A phenylalanine on a strand of the target, a DUF721 domain-containing protein from unclassified Alphaproteobacteria, stood out in the binding site. A pair of lysines followed it closely in sequence, and the target's helices added hydrophobic and acidic side chains. The starting binder was a helical miniprotein of 84 residues.

Target sequence: MKNFKKINELFSNITKQIYKRHDNNFLIILDNWKLIVGNHLSNKSFPKKLNKDNTLIVMVDNEYLLDFQYQTENFKKKINALLESNTICKIKY

Starting binder sequence: SNEEEDAGLSPEQKIIRKIERILFQAFLNVNDQIESVEKEIEKMKGKDPEKVEMLEILLFILKLIKRIIKILMVIVGKLDKYDN

A model of the two together, with the target as the first chain:
């Protein structure tokens, strides 16, 4: 029990040193990727990173690229709702 | 796999993107395992306290693994400078 508390504190400290405020927005997107794009498309893609200019970079299997492009505005709306802000301005594939 | 930049990817950049996909697949798998363990804990609550205790230890370990994968994804995502 004490060892579990120490391990949690260690990871919390490491996380604070690595994660900037901007990285927290990316982690919210990562944790909710299935919700954002749906179960099927989540297996054909992954969020790669969130740039400082608030462009989200997404890697997509080539055969599904058009599906993602058609739904980009829906994805942006879902992401910004999760972030409770108008943070994401662009998704790049 | 994406856009005009596929033709200009260095061997290093191709390797980084493959690692990123592997990490994300591992992230999805660990999330599925966490959900499965959480459901089993709820099923066994009040029925088998020793099994629940073992499942809670497993859940803790899976959540640590998930945190490690998330850290690696952030770090590796920053290594690919050609996305900027």
């Amino acid at each position: 029990m004490k060892n579990f508390k120490k391990i949690n504190e260690l990871f919390s400290n490491i996380t604070k040193q690595i994660y900037k405020r901007h990285d927290n927005n990316f982690l919210i997107i990562l944790d909710n990727w299935k919700l954002i794009v749906g179960n099927h498309l989540s297996n054909k893609s992954f969020p790669k990173k969130l740039n400082k200019d608030n462009t989200l970079i997404v890697m997509v299997d080539n055969e599904y690229l058009l599906d993602f492009q058609y739904q980009t505005e829906n994805f942006k709306k879902k992401i910004n709702a999760l972030l409770e802000s108008n943070t994401i301005c662009k998704i790049k594939y | 796999s994406n856009e005009e930049e596929d033709a200009g990817l260095s061997p290093e950049q191709k390797i980084i993107r493959k690692i990123e996909r592997i990490l994300f697949q591992a992230f999805l798998n660990v999330n599925d395992q966490i959900e499965s363990v959480e459901k089993e804990i709820e099923k066994m609550k009040g029925k088998d306290p020793e099994k629940v205790e073992m499942l809670e230890i497993l859940l803790f370990i899976l959540k640590l693994i998930k945190r490690i994968i998330k850290i690696l994804m952030v770090i590796v995502g920053k290594l690919d400078k050609y996305d900027n």

All structures and outcomes described here were computed from models of the interface, not measured. Each design was made from the working design, the best one up to that point, and replaced it only if predicted affinity rose.

## Design 1: I71A

I71, on the binder's third helix, only grazed target I14, T15 and I18. With alanine in its place, predicted affinity was higher, and I71A was carried forward. The backbone of A71 formed a hydrogen bond to target Y19, and binder R67 met target F11. In the binder's C-terminal tail, the D80 backbone bonded to target K49 and D83 reached target I57. Removing a bulky side chain that contributed little may have let the binder settle closer.

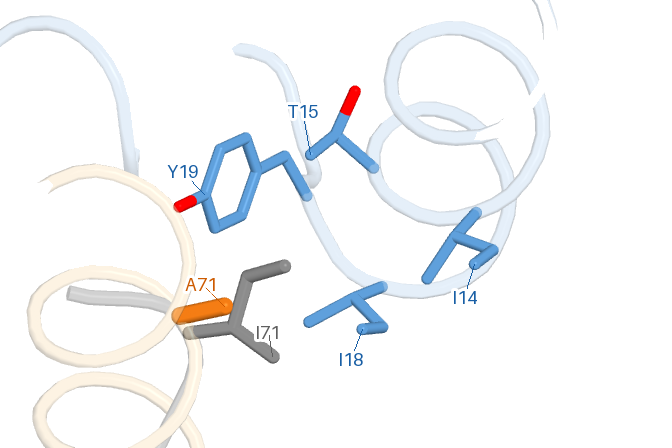
I71A, with the old side chain in gray, the new one in orange, and target I14, T15, I18 and Y19 in blue. The close-ups each come from a single predicted structure, whose polar contacts are dashed; the discussion ignores those that don't recur across predictions.

## Design 2: L64Q and K78Y

On the binder's third helix, L64 lay against target I7 and F11, and K78 formed a salt bridge with target D23. Changing them to glutamine and tyrosine was computed to be unfavorable. Q64 hydrogen-bonded to target N8, Y78 to target H22 and D23, and binder E3 to target N62. These bonds apparently did not repay the loss of a hydrophobic contact and a charge pair, although the two changes were not separated.

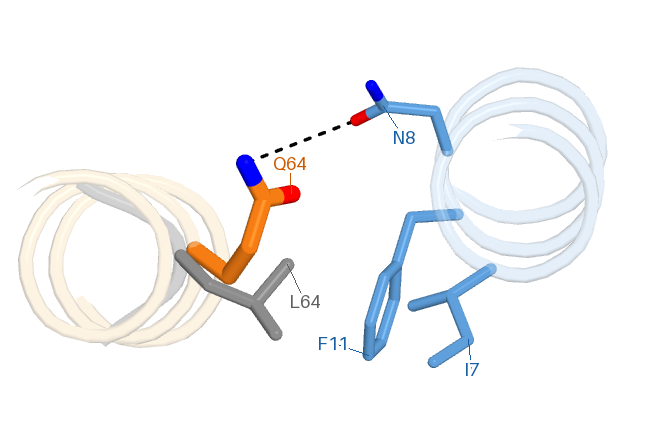
L64Q beside target I7, N8 and F11.

## Design 3: I15M and N84Q

Binder I15 had no stable contact with the target, while the terminal N84 hydrogen-bonded to target K49. Together, I15M and N84Q were predicted to be harmless, but brought no gain and were not kept. M15 also stayed clear of the interface, and Q84 only brushed target K49 and N51, suggesting that the terminal hydrogen bond had been worth little.

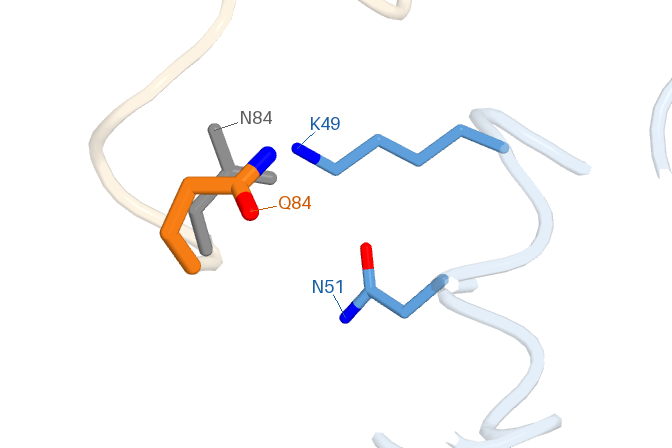
N84Q with target K49 and N51.

## Design 4: E20V and R21Q

E20 and R21, on the binder's second helix, both rested on target F46 and formed salt bridges with target K48 and D61, respectively. After E20V and R21Q, predicted affinity was about the same, and the working design stood. Both bridges disappeared, as did one between binder K66 and target D31, but both new side chains still touched target F46. Covering that ring may have mattered more than the charge pairs, which often contribute little when exposed to water.

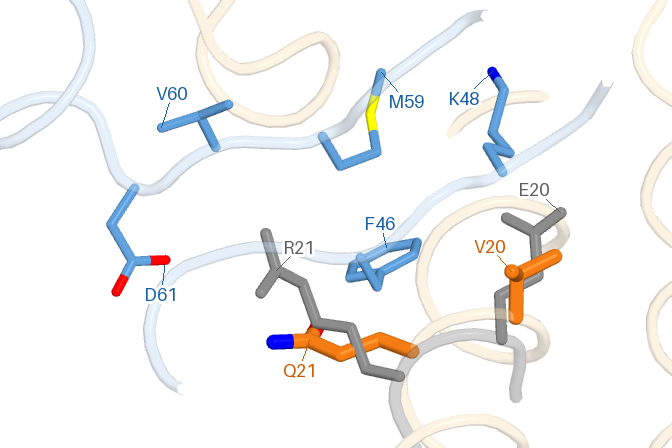
E20V and R21Q with target F46, K48, M59, V60 and D61.

## Design 5: F24Y, K39A and R67Q

Binder F24, on the second helix, sat among target L30, W33, F46 and P47. Binder K39 made no lasting contact, and R67 hydrogen-bonded to target N8 while leaning on target F11. The combination of F24Y, K39A and R67Q was computed to be favorable, and all three entered the working design.

Y24 retained the contacts with target L30 and F46 and added a hydrogen bond to the backbone of target S42. Q67 stayed against target F11, binder E56 gained target M1, and binder L64 lost target I7. The tyrosine hydroxyl, anchoring a ring already in a hydrophobic patch, was a plausible source of the gain, but this design alone could not establish that.

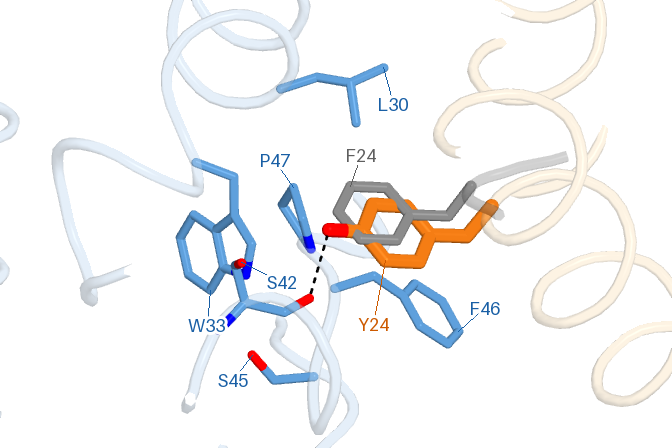
F24Y among target L30, W33, S42, S45, F46 and P47.

## Design 6: K14R and V37T

Neither K14 nor V37, both on the binder's second helix, engaged the target consistently. K14R with V37T left predicted affinity essentially unchanged, and the pair was set aside. The new side chains found no partners either, as expected for mild changes outside the interface.

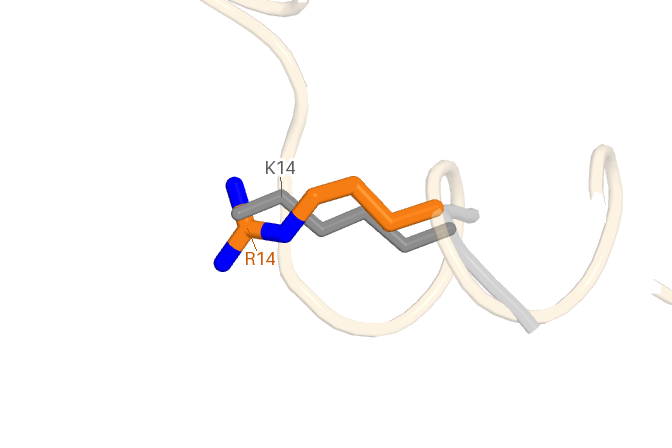
K14R, with no target residue near enough to be drawn.

## Design 7: N2Q, F60M and D80I

Binder N2 lightly touched target M59, V60 and L65, and F60, on the third helix, covered target F4, I7 and N8. In the tail, D80 formed a salt bridge with target K48 and a backbone hydrogen bond to target K49. Introducing N2Q, F60M and D80I was predicted to be harmful. Q2 had no stable partner, M60 kept only target F4, and I80 merely skimmed target K49. New contacts from binder Y82 to target K48 and I57 evidently did not compensate. Either the lost ring or the lost charge pair could have been responsible.

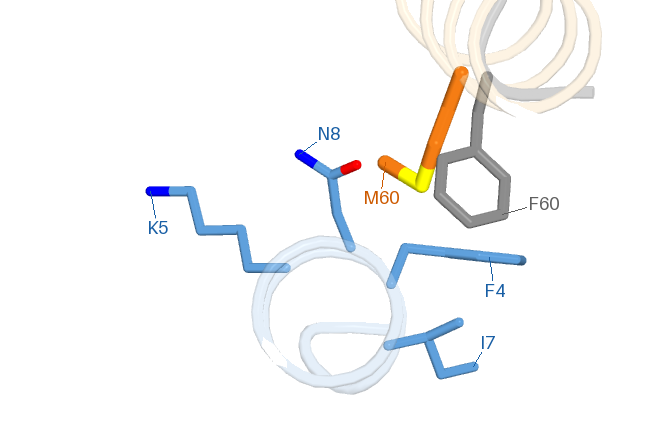
F60M next to target F4, K5, I7 and N8.

## Design 8: Y24R

Arginine replaced binder Y24, which had contacted target L30 and F46 and bonded to the target S42 backbone. Predicted affinity was far lower. R24 lay against target F46 and M59 instead, and the binder shifted: its F27 and L28 moved onto target F46, while its R17 and E20 lost packing contacts. A flexible, charged side chain seemed a poor substitute for the ring in this largely hydrophobic patch.

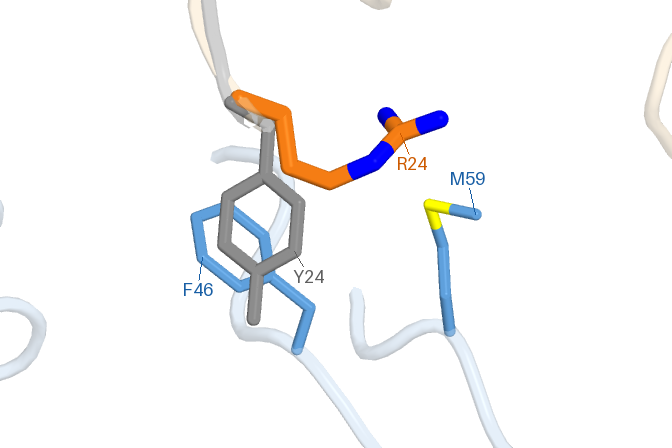
Y24R with target F46 and M59, the old binder laid onto the new pose.

## Design 9: I57T

I57, on the binder's third helix, touched target F4. The change to threonine was computed to be neutral and was not retained. T57 still met target F4 and also reached target M1, which binder E56 no longer touched. Threonine, branched like isoleucine, probably preserved enough of the shape needed here.

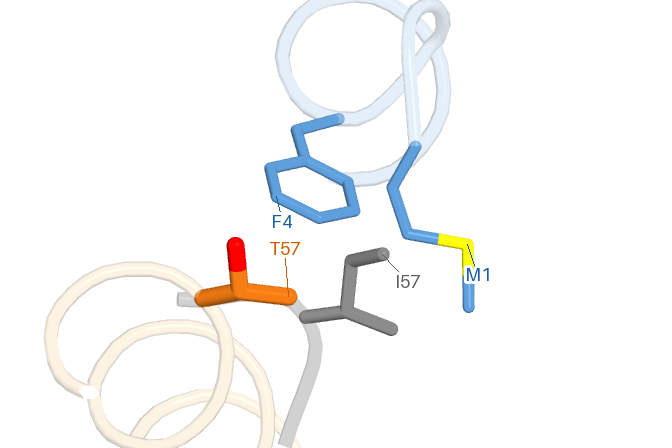
I57T with target M1 and F4.

## Design 10: Y24F and F27H

Y24F removed the hydroxyl that bonded to target S42, and F27H put a more polar ring at a binder position that touched target L30. The pair was predicted to be very harmful. F24 returned to target L30, W33, F46 and P47 without the hydrogen bond, and H27 remained on target L30. Binder D83 also lost target I57. The missing hydroxyl was a likely cause, though the histidine may have contributed.

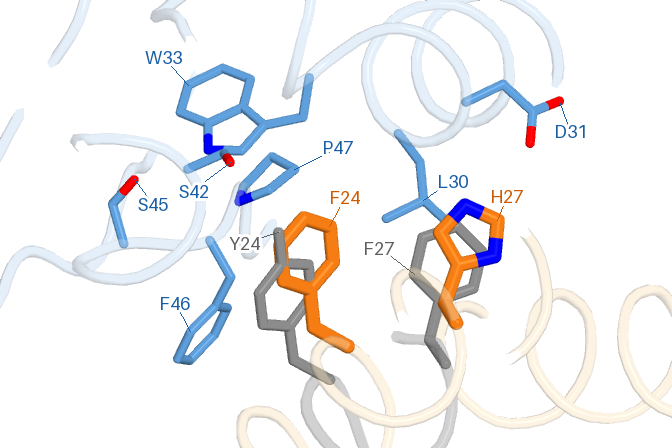
Y24F and F27H with target L30, D31, W33, S42, F46 and P47.

## Design 11: S1K

The binder's first residue, S1, made only glancing contact with target M59. Lysine there was predicted to be harmless, without benefit, so serine stayed. K1 was just as loosely associated with target N62 and L65, which suggested that this end of the chain carried little of the interface.

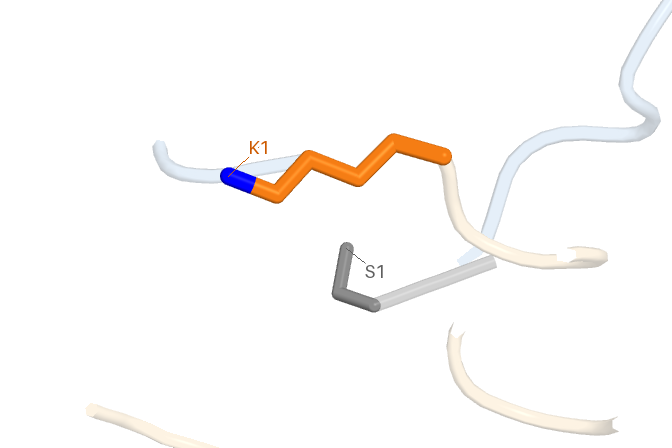
S1K, with the old binder laid onto the new pose and no target residue close enough to be drawn.

## Design 12: E20K

Binder E20 lay against target F46 and K48 and formed a salt bridge with the latter. Reversing its charge with E20K was computed to be strongly unfavorable. K20 touched the same residues without the bridge, and binder D80 lost its packing against target K48. Because design 4 had tolerated losing that bridge, repulsion was the likelier explanation: the new lysine sat beside target K48, which already had binder R17 nearby.

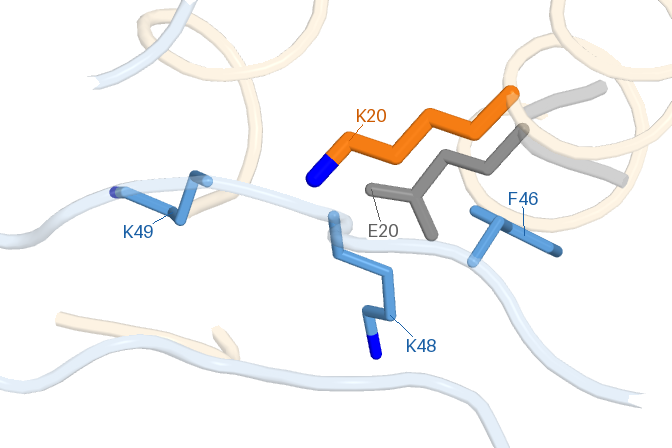
E20K beside target F46, K48 and K49.

## Design 13: E56P

E56, on the binder's third helix, contacted target M1. Predicted affinity hardly moved when it became proline, and the change was not kept. P56 had no lasting contact with the target, so the interaction with target M1 appeared dispensable. Proline often disrupts helices, but no such cost was evident here.

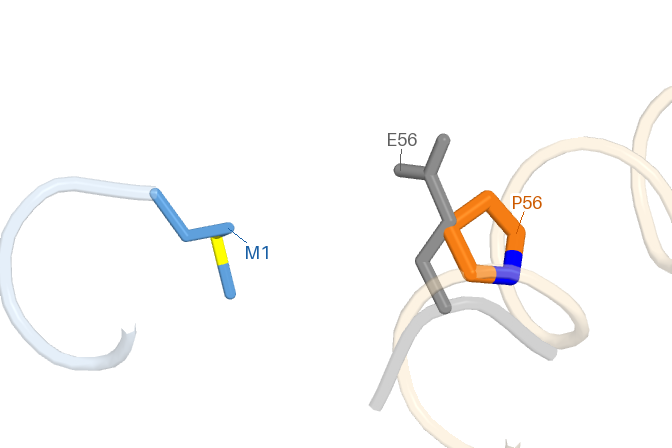
E56P with target M1.

## Design 14: S1L, K70L and N84W

K70, on the binder's third helix, lay along target L27 and formed a salt bridge with target D31. At the binder's ends, S1 brushed target M59 and N84 had no stable partner. With S1L, K70L and N84W, predicted affinity was much lower. L70 touched target L30 but lost both earlier contacts, and binder V74 came away from target F26 and L27. Since L1 and W84 hardly engaged the target, K70L was the leading suspect, though it was not isolated here.

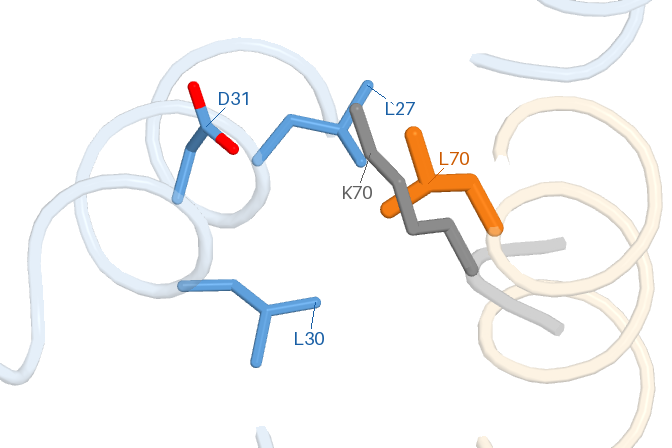
K70L with target L27, L30 and D31.

## Design 15: Y24F and I57T

Binder Y24, bonded to the target S42 backbone, became phenylalanine, while I57, resting on target F4, became threonine. This combination was computed to be highly unfavorable. F24 contacted target L30, F46 and P47, and T57 kept target F4. I57T alone had been neutral in the same working design, so the loss pointed to Y24F and its missing hydrogen bond.

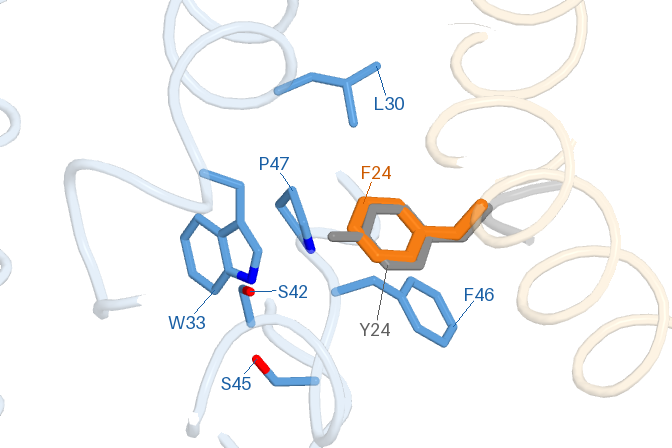
Y24F among target L30, W33, S42, S45, F46 and P47.

## Design 16: K18R and E20A

On the binder's second helix, K18 had no regular partner, while E20 touched target F46 and paired with target K48. K18R and E20A together were predicted to be helpful, and both joined the working design. R18 remained outside the interface, and A20 kept only target F46. The binder's tail gained hydrogen bonds, from the Y82 backbone and N84 to target K48 and from D83 to target N51. A small, neutral residue at position 20 may have freed target K48 to engage the tail, although neither change was tested alone.

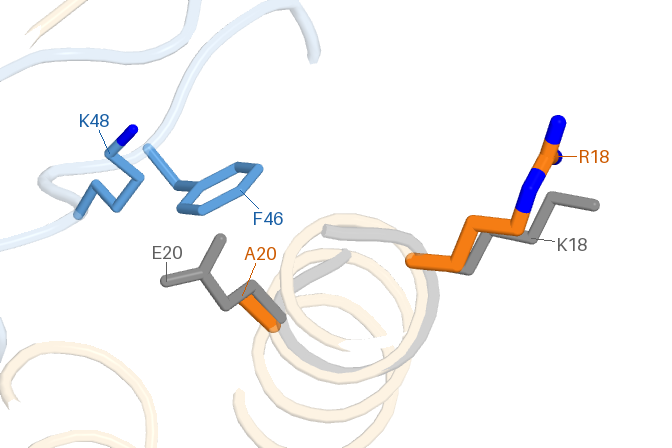
E20A and K18R with target F46 and K48.

## Design 17: Y24T

Threonine replaced binder Y24, whose ring lay on target L30 and F46 and whose hydroxyl reached target S42. The change was predicted to be severely harmful. The binder could not be placed reliably on the target, so no new contacts could be assigned. Threonine has a hydroxyl too, but it was presumably too short to fill the patch or reach the same backbone.

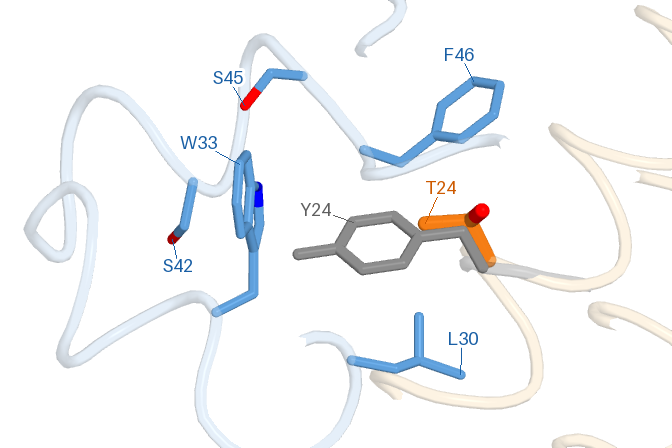
Y24T with target L30, W33, S42, S45 and F46.

## Design 18: K70L

Binder K70, still against target L27 and paired with target D31, was changed to leucine on its own. Predicted affinity was far lower. L70 made hydrophobic contacts with target L27 and L30, but the salt bridge was gone, and the hydrogen bonds of the binder's tail partly rearranged. In agreement with design 14, nonpolar contact seemed unable to replace a positive charge facing target D31.

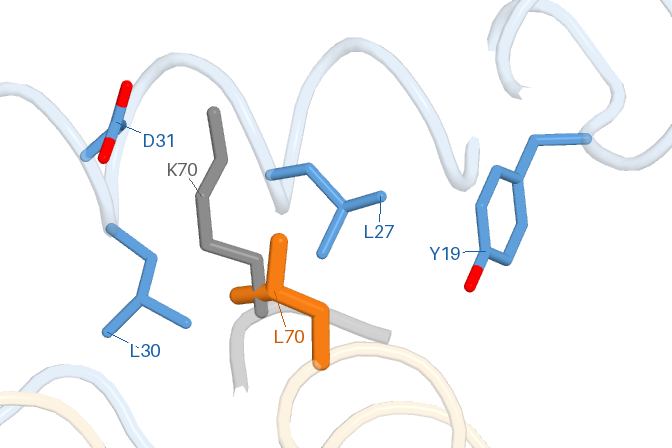
K70L with target Y19, L27, L30 and D31.

## The final design and what the predictions favored

Design 16 was the best overall, with a confidently modelled interface and a predicted affinity far higher than that of the starting binder. It carried K18R, E20A, F24Y, K39A, R67Q and I71A.

Final binder sequence: SNEEEDAGLSPEQKIIRRIARILYQAFLNVNDQIESVEAEIEKMKGKDPEKVEMLEILLFILKLIKQIIKALMVIVGKLDKYDN

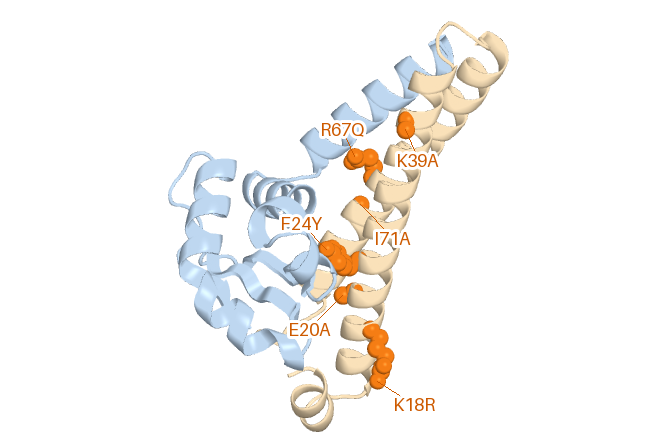
The final complex, with the target in pale blue, the binder in pale orange, and side chains that differ from the start as orange spheres.

The predictions most clearly favored tyrosine at binder position 24, with its ring on target L30 and F46 and its hydroxyl bonded to the target S42 backbone, and lysine at position 70, paired with target D31. They also favored a small side chain at position 71. Position 20 needed to avoid positive charge beside target K48, and did best as alanine, in company with K18R.

Around this core, the best model placed binder F60 and L64 on the target's hydrophobic F4, I7 and F11, binder K78 against target D23, and an acidic, hydrogen-bonding tail along target K48, K49 and N51. Support for these features was less direct, since those tested were changed only in combination. Binder positions 1, 14, 15, 37, 56 and 57 each tolerated a substitution without gain.

The changes to avoid, by these predictions, were removing the hydroxyl or the ring of Y24, trading the charge of K70 for a hydrophobic side chain, and placing a lysine at position 20, opposite target K48.